# Side-chain replacements in a minibinder against a DUF1934 protein

Target, a DUF1934 domain-containing protein from Pseudobutyrivibrio: MAGTSCKISLCSRQRMGGDQEISEESYLGSFIERGDKKYLSYKRTTEDGVVDCLISFNRREFTLTQKGSLSSKIELRPGEKTVNKYSTSVGNLSIEIFTRRYELIEQKDDIRIGIEYDIITGVDSIQTTMDIKVKIKGEA

Starting minibinder, 70 residues: EEEEEAKEFLRLVKEKGKEVAAIILALFRYNGEYEDFIQKIAEGKLTKEDVKKLPRSRRRFLLKVLRSLQ

This is the structural model for those sequences.
Amino acid sequence: MAGTSCKISLCSRQRMGGDQEISEESYLGSFIERGDKKYLSYKRTTEDGVVDCLISFNRREFTLTQKGSLSSKIELRPGEKTVNKYSTSVGNLSIEIFTRRYELIEQKDDIRIGIEYDIITGVDSIQTTMDIKVKIKGEA
Amino acid sequence: EEEEEAKEFLRLVKEKGKEVAAIILALFRYNGEYEDFIQKIAEGKLTKEDVKKLPRSRRRFLLKVLRSLQ
Repeated sequence: MAGTSCKISLCSRQRMGGDQEISEESYLGSFIERGDKKYLSYKRTTEDGVVDCLISFNRREFTLTQKGSLSSKIELRPGEKTVNKYSTSVGNLSIEIFTRRYELIEQKDDIRIGIEYDIITGVDSIQTTMDIKVKIKGEA
Repeated sequence: EEEEEAKEFLRLVKEKGKEVAAIILALFRYNGEYEDFIQKIAEGKLTKEDVKKLPRSRRRFLLKVLRSLQ
């Protein structure tokens, strides 16, 4: 199945109490539609090698899978608690996430995904907002 | 004081190891650049020099998260 070139921008903000952390990243990738889901495939280059990343999404759920020296799978569904799983050399790790809001805006050559979720730590939670913008066909 | 922050960071990671690694992986999953750092936490191989390489704002945010787990 052939994909269409795209530019993927990811911006997230994580808050706990009065403190916050903001992250911005941009990637070139491939966009594929199949059935009721859409897919974004991209690669991250790190000092330890390449991480293959796959986002799958539709109106009801969002999944990010990353495969490199570690493997992770993150599932987000609005109004639900889900478990983020990570495979490491010292065992499997997991953490619970609660998705409060999931917005998907699709236009011909533009996709925007807005997700608000909490990372549940047992004592406090970390409030996260993630905004993903996709420009299909790789235009600037 | 960067050295004292790094010492506290390592102490808290040592006490709560895998839970901390899972939280940090959840925070950094789309950032990519800290994957080696998180692997070292999971393997018990993190050093003070690794902690000092974190951007200051990120190190301080993580310290606040780690302290809140107590």

The site lay mostly on target strands. Binder helix 1 and the following loop met a largely hydrophobic surface including target I74, Y86 and I119. Helix 2 lay near target R44, L70 and S89, and helix 4 covered target Q14 to E21.

Every structure and effect here was computed by structure prediction rather than measured. Residues belong to the binder unless introduced as the target's.

## Helices 1 and 4 and the central loop

The first variant was A26S/F61E/L69A. A26 had contacted target Y86 and I119, F61 had covered target Q14 to M16 and D19 to E21, and L69 had touched target T121. The combination likely disfavored complex formation by a wide margin, and no reliable pose emerged. Putting a carboxylate beside target D19 and E21 was a plausible cause, though it was not isolated.

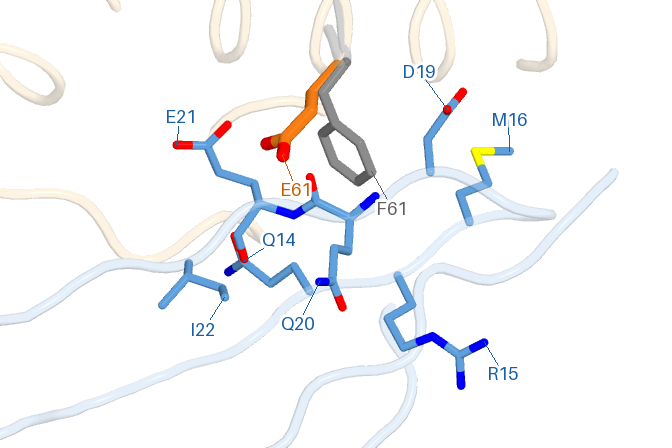
F61E laid onto the earlier pose near target Q14, M16 and E21, with the old side chain gray, the new one orange and target residues blue. Here and below, any dashes link polar atoms that lie close in one sampled model; a bond that most other predictions lack is treated as absent in the text.

In R29V/N31R, R29 had reached target L64, I74 and Y117, and N31 target E25. This variant was predicted to bind much like the starting design and was not kept. V29 retained target I74 and a backbone hydrogen bond to target Q66, while R31 lay against target S23 and E25. Arginine's long reach at 29 seemed dispensable.

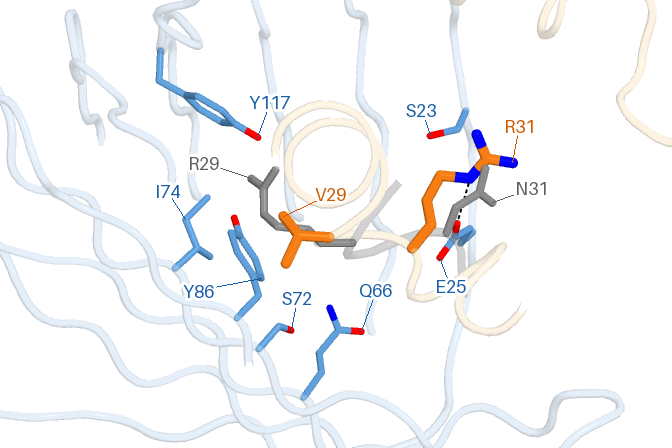
R29V/N31R near target S23, E25, Q66 and I74.

E43P/R58Q/F61R altered the ring at 61, E43's hydrogen bond to target S89 and R58's salt bridge to target E21. It yielded a binder expected to grip less firmly than the start. The pose was uncertain, so a lost ring, a lost charge pair and a helix-straining proline all remained possible causes.

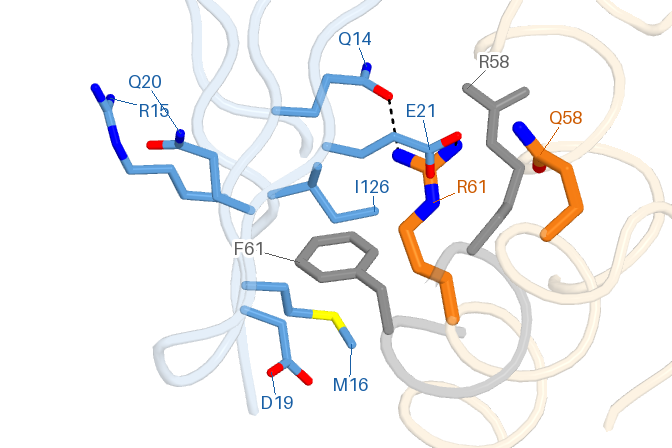
F61R and R58Q near target M16, D19 and E21.

For L25A/E33D, L25 had rested on target Y86, whereas E33 had no steady partner. Predicted affinity stayed at baseline, and the start was retained. A25 still touched target Y86, suggesting that a small side chain sufficed, and D33 met target R44 and T46 without evident net benefit.

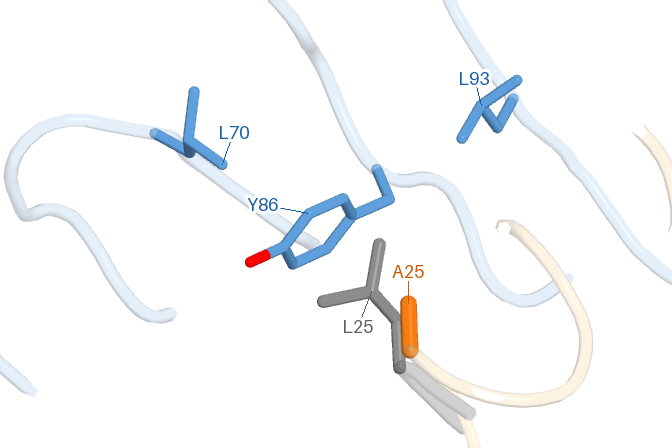
L25A near target L70, Y86 and L93.

E43I/L69S changed residues that had touched target S89 and V90, and target T121, respectively. Computed affinity was about the same, so neither was adopted. I43 only grazed target V90, S69 stayed on target T121, and Q70 gained a backbone hydrogen bond there, perhaps offsetting the bond lost at 43.

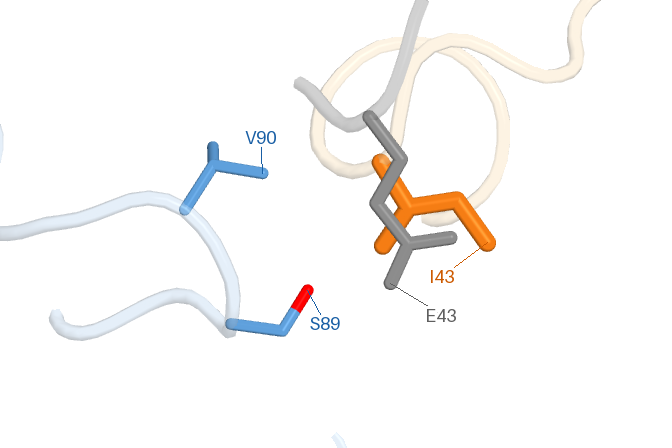
E43I beside target S89 and V90.

F61D/K64W replaced the ring over target Q14 and M16 and the lysine paired with target D19. With both present, the modelled hold loosened greatly, leaving no dependable pose. Adding an acid and removing a positive charge probably suited this acidic patch poorly.

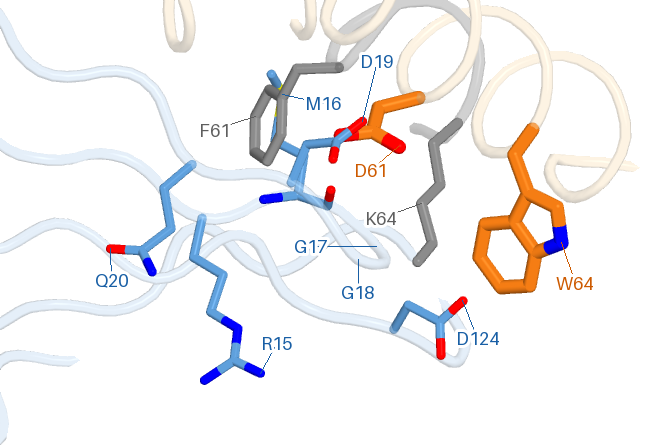
F61D/K64W near target M16, D19 and Q20.

In L27I/R29Q/E33D, L27 had touched target Q14, I119 and I126, R29 had hydrogen-bonded to target Y117, and E33 had lacked a stable contact. The set was predicted to strongly favor complex formation and became the best design so far. I27 kept target Q14 and I126, Q29 hydrogen-bonded to target Y86, and D33 touched target T46. Y30 took over the bond to target Y117. A neutral amide may have suited this hydrophobic surface better than a charge, but no replacement could be credited alone.

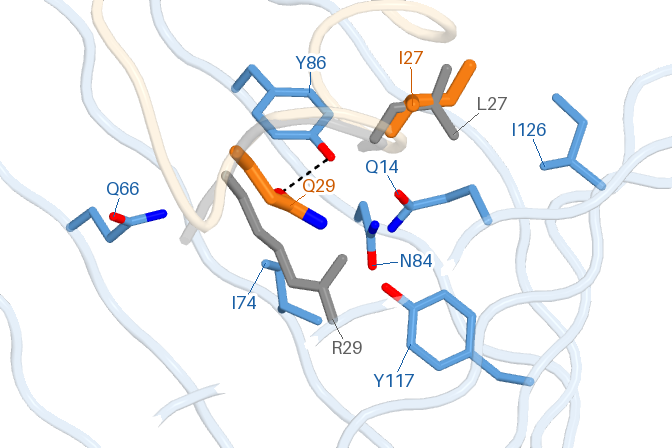
R29Q and L27I near target Q14, I74, Y86 and I126.

## The strand surface and its acidic edge

Before N31Y/L69Y, N31 had contacted target S23 and E25, and L69 target T121. The variant was a weaker predicted binder than the best design so far. Y31 kept target S23 and Y69 kept target T121, but F28 lost target E21 and Y30 lost target L10. The added bulk may have displaced the loop.

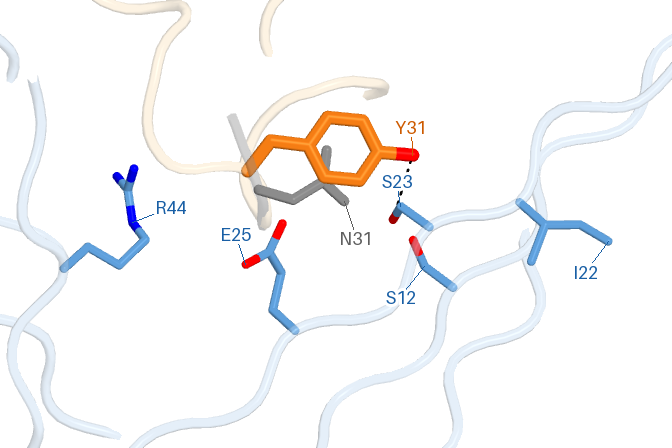
N31Y near target S23, E25 and R44.

Y30N/E35L/I38V changed a ring seated among target L10, L64, I74, Y117 and M130, plus two residues on target L70. The resulting binder gripped far less firmly in the prediction. Of that cluster N30 retained only target M130, while L35 moved to target V51 and V38 stayed on target L70. Underfilling the hydrophobic cluster was a likely contributor.

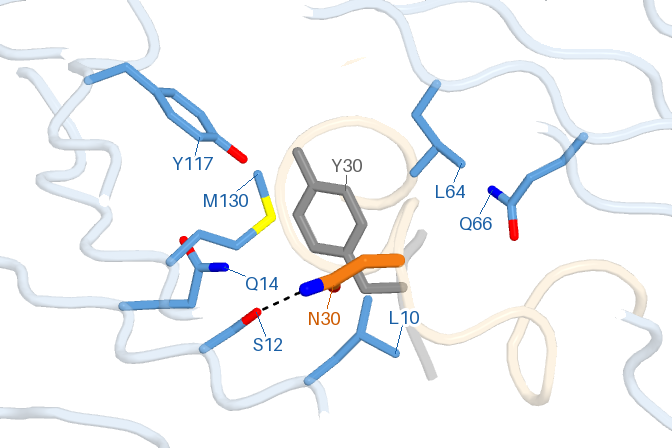
Y30N among target L10, L64, Y117 and M130.

In A42E/F61D, A42 had touched target V90, and F61 its patch around target M16. Against the best design so far, the pair sharply lowered predicted affinity, and the binder could not be placed reliably. Repulsion from target D19 and E21 was again plausible, as was a poor fit for glutamate against valine.

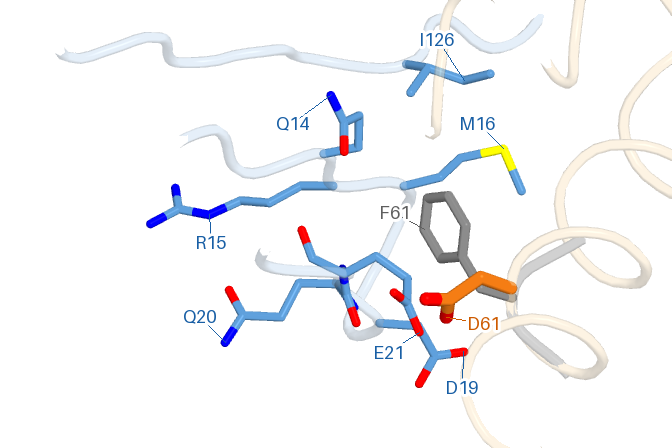
F61D laid onto the earlier pose near target M16, D19 and E21.

L25A/N31T/R58K involved L25 on target Y86, N31 on target S23 and E25, and R58 paired with target E21. Predicted affinity improved, and all three were carried forward. A25 still met target Y86, T31 touched target E25, and K58 kept the salt bridge while hydrogen-bonding to target S23. New contacts from A26 to target Y86 and A42 to target T88 suggested slightly closer seating.

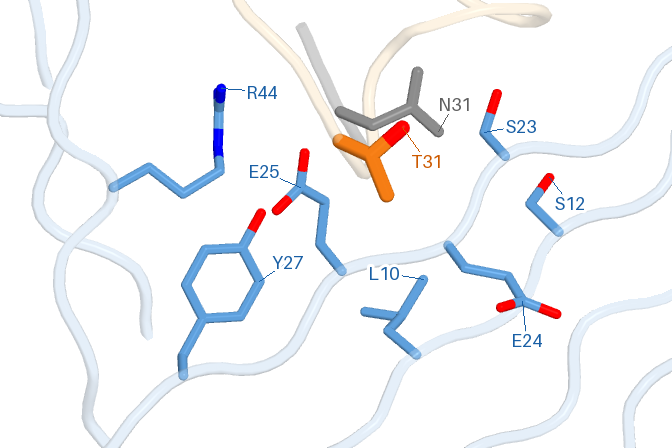
N31T near target S23, E25 and Y27.

A25W/F61H replaced the alanine on target Y86 and the ring spanning target Q14 to E21. With this pair, the hold was expected to loosen greatly. W25 added target L70 and S72, but nearby hydrogen bonds to target Y86 vanished, and H61 touched only target Q14 and E21. Crowding at 25 or poorer coverage at 61 could have been responsible.

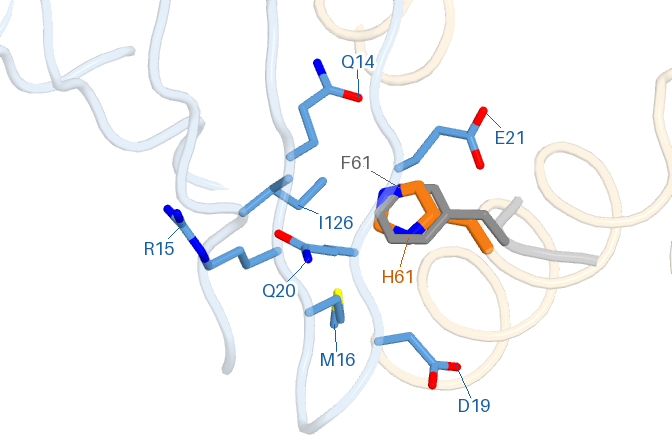
F61H near target Q14, M16 and E21.

A25L/Q29R/T31N restored starting residues where A25 and Q29 had contacted target Y86, and T31 target E25. It likely disfavored complex formation heavily. L25 reached target L70, N31 merely brushed target R44, and R29 turned to pair with target E25, while Y30 lost target Y117. Because L25 and N31 had both served in an earlier best design, the size of the drop pointed toward arginine disturbing the loop.

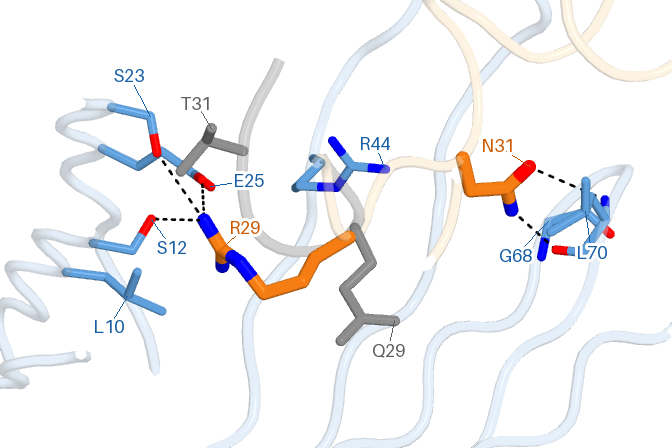
Q29R and T31N near target S23, E25 and R44.

## The central loop and its flanking helices

In Y30M/E35D, Y30 had contacted target L64, Y117 and M130, and E35 target R44 and L70. Modelled binding was about level with the best design so far, which stayed in place. M30 nestled against target F62, L64 and M130, and D35 kept its predecessor's partners and added target Y86. Hydrophobic filling at 30 seemed to matter more than the hydroxyl.

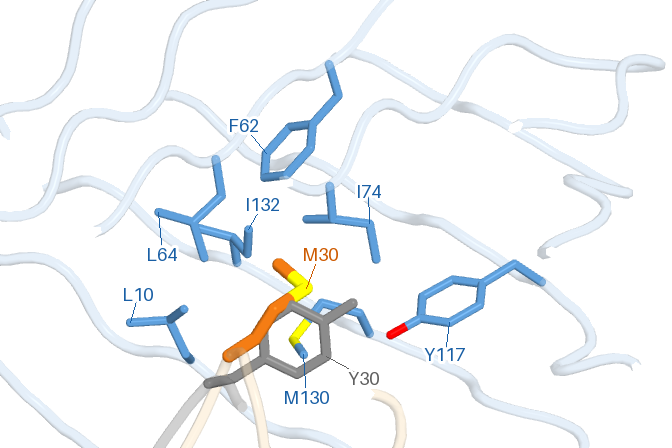
Y30M among target F62, L64, Y117 and M130.

For A26N/T31P/D36Y, A26 had met target Y86 and I119, T31 had touched target E25, and D36 had sat near the like-charged target D48. The computed grip was far weaker. The pose shifted, with N26 bonding to target S72, P31 lying around target Q14 and S23, and Y36 on target D48. A larger polar residue at 26 or a stiffened loop may have forced the move.

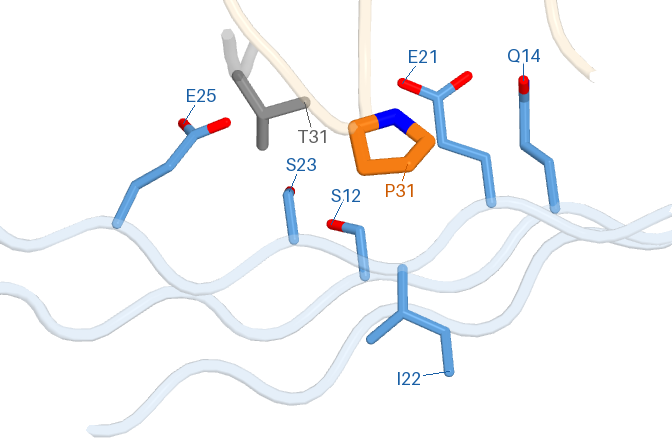
T31P near target Q14, E21 and S23, with the old binder laid onto the new pose.

E35N/L69K replaced the glutamate paired with target R44 and the leucine on target T121. It raised predicted affinity and became the best design so far. N35 hydrogen-bonded to target Y86 and the backbone of target S69, while K69 kept its packing and bonded to the backbone of target T121. These bonds, or less negative charge near target D48, may have outweighed the lost salt bridge.

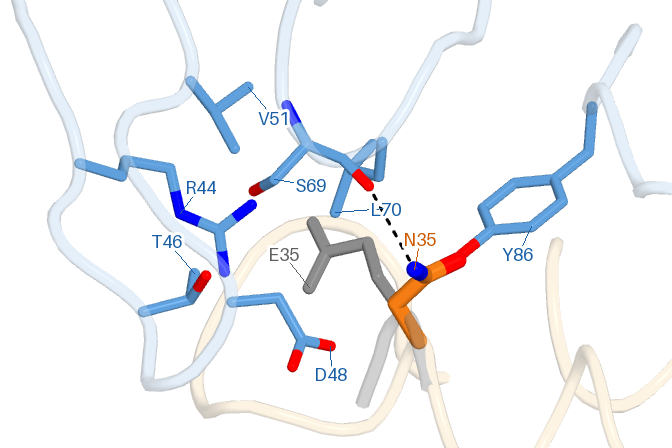
E35N near target R44, D48, S69 and Y86.

In A22R/I27F/K58E, A22 had skimmed target L93 to I95, I27 had rested on target Q14 and I126, and K58 had paired with target E21. Predicted affinity was greatly diminished, with no trustworthy pose. Charge reversal opposite target E21 was one suspect, and crowding along helix 1 another.

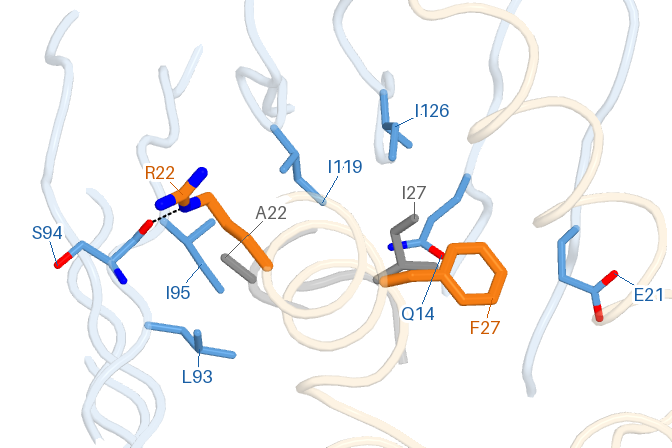
I27F and A22R near target Q14, L93, I95 and I126.

Before Q29F/T31P/N35D, Q29 had hydrogen-bonded to target S72 and N84, T31 had touched target S23 and E25, and N35 had bonded to target S69 and Y86. With these replacements, the modelled hold loosened severely. F29 packed broadly, including on target L64, I74 and Y117, and P31 kept its neighbors, but D35 retained only target L70. Y30 and G32 lost backbone bonds to target Y27 and E25, suggesting that extra packing could not replace the polar network.

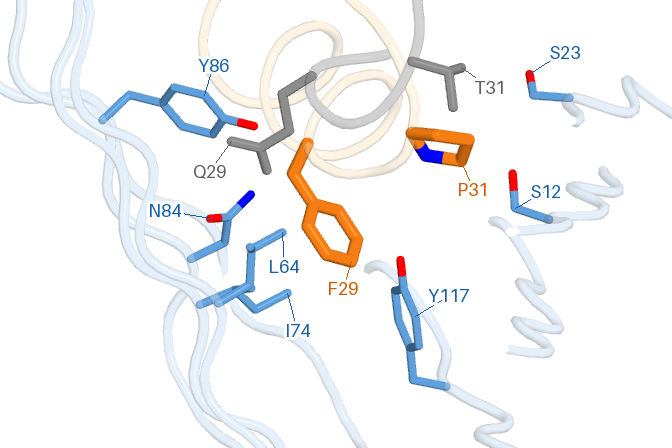
Q29F and T31P near target S23, I74, Y86 and Y117.

N35D/D36K changed the amide bonded to target S69 and Y86 and an aspartate just reaching target D48. It likely disfavored complex formation and was not kept. D35 paired with target R44 but lost target S69, while K36 hardly engaged target E47 and D48. Q29 and Y30 also lost backbone bonds, so the salt bridge may have come at the loop's expense.

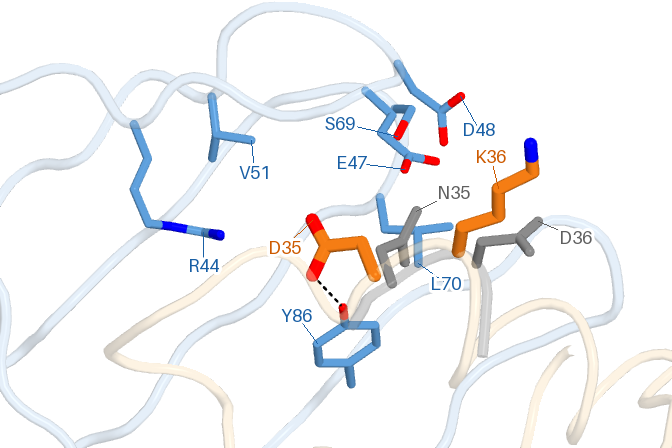
N35D/D36K near target R44, E47, D48 and S69.

## The whole interface

The best design overall: EEEEEAKEFLRLVKEKGKEVAAIIAAIFQYTGDYNDFIQKIAEGKLTKEDVKKLPRSKRRFLLKVLRSKQ

It carried L25A/L27I/R29Q/N31T/E33D/E35N/R58K/L69K, had a confidently modelled interface, and was predicted to bind far better than the start.

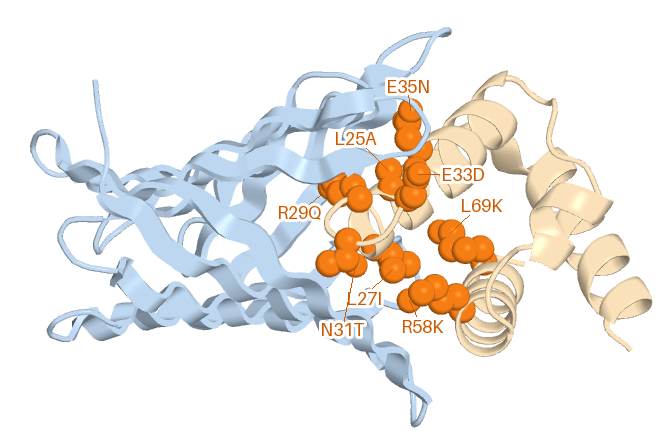
The final complex, target pale blue and binder pale orange, with side chains that differ from the start as orange spheres.

Replacements always came in groups, so individual preferences remained inferences. The predictions favored two hydrophobic anchors: phenylalanine at 61 across target Q14 to E21, and tyrosine or methionine at 30 against target L64 and M130. Around these they favored neutral amides at 29 and 35, a positive residue at 58 facing target E21, and lysine at 69 reaching the backbone of target T121. Alanine at 25 and 26, isoleucine at 27 and threonine at 31 suited the close approach to the strands.

The predictions disfavored variants with a charged residue or histidine at 61, an acid at 58, a small polar residue at 30, proline at 31, or aromatic bulk at 25, 27, 29 or 31. Added packing or salt bridges did not appear to pay when the loop's backbone hydrogen bonds were lost.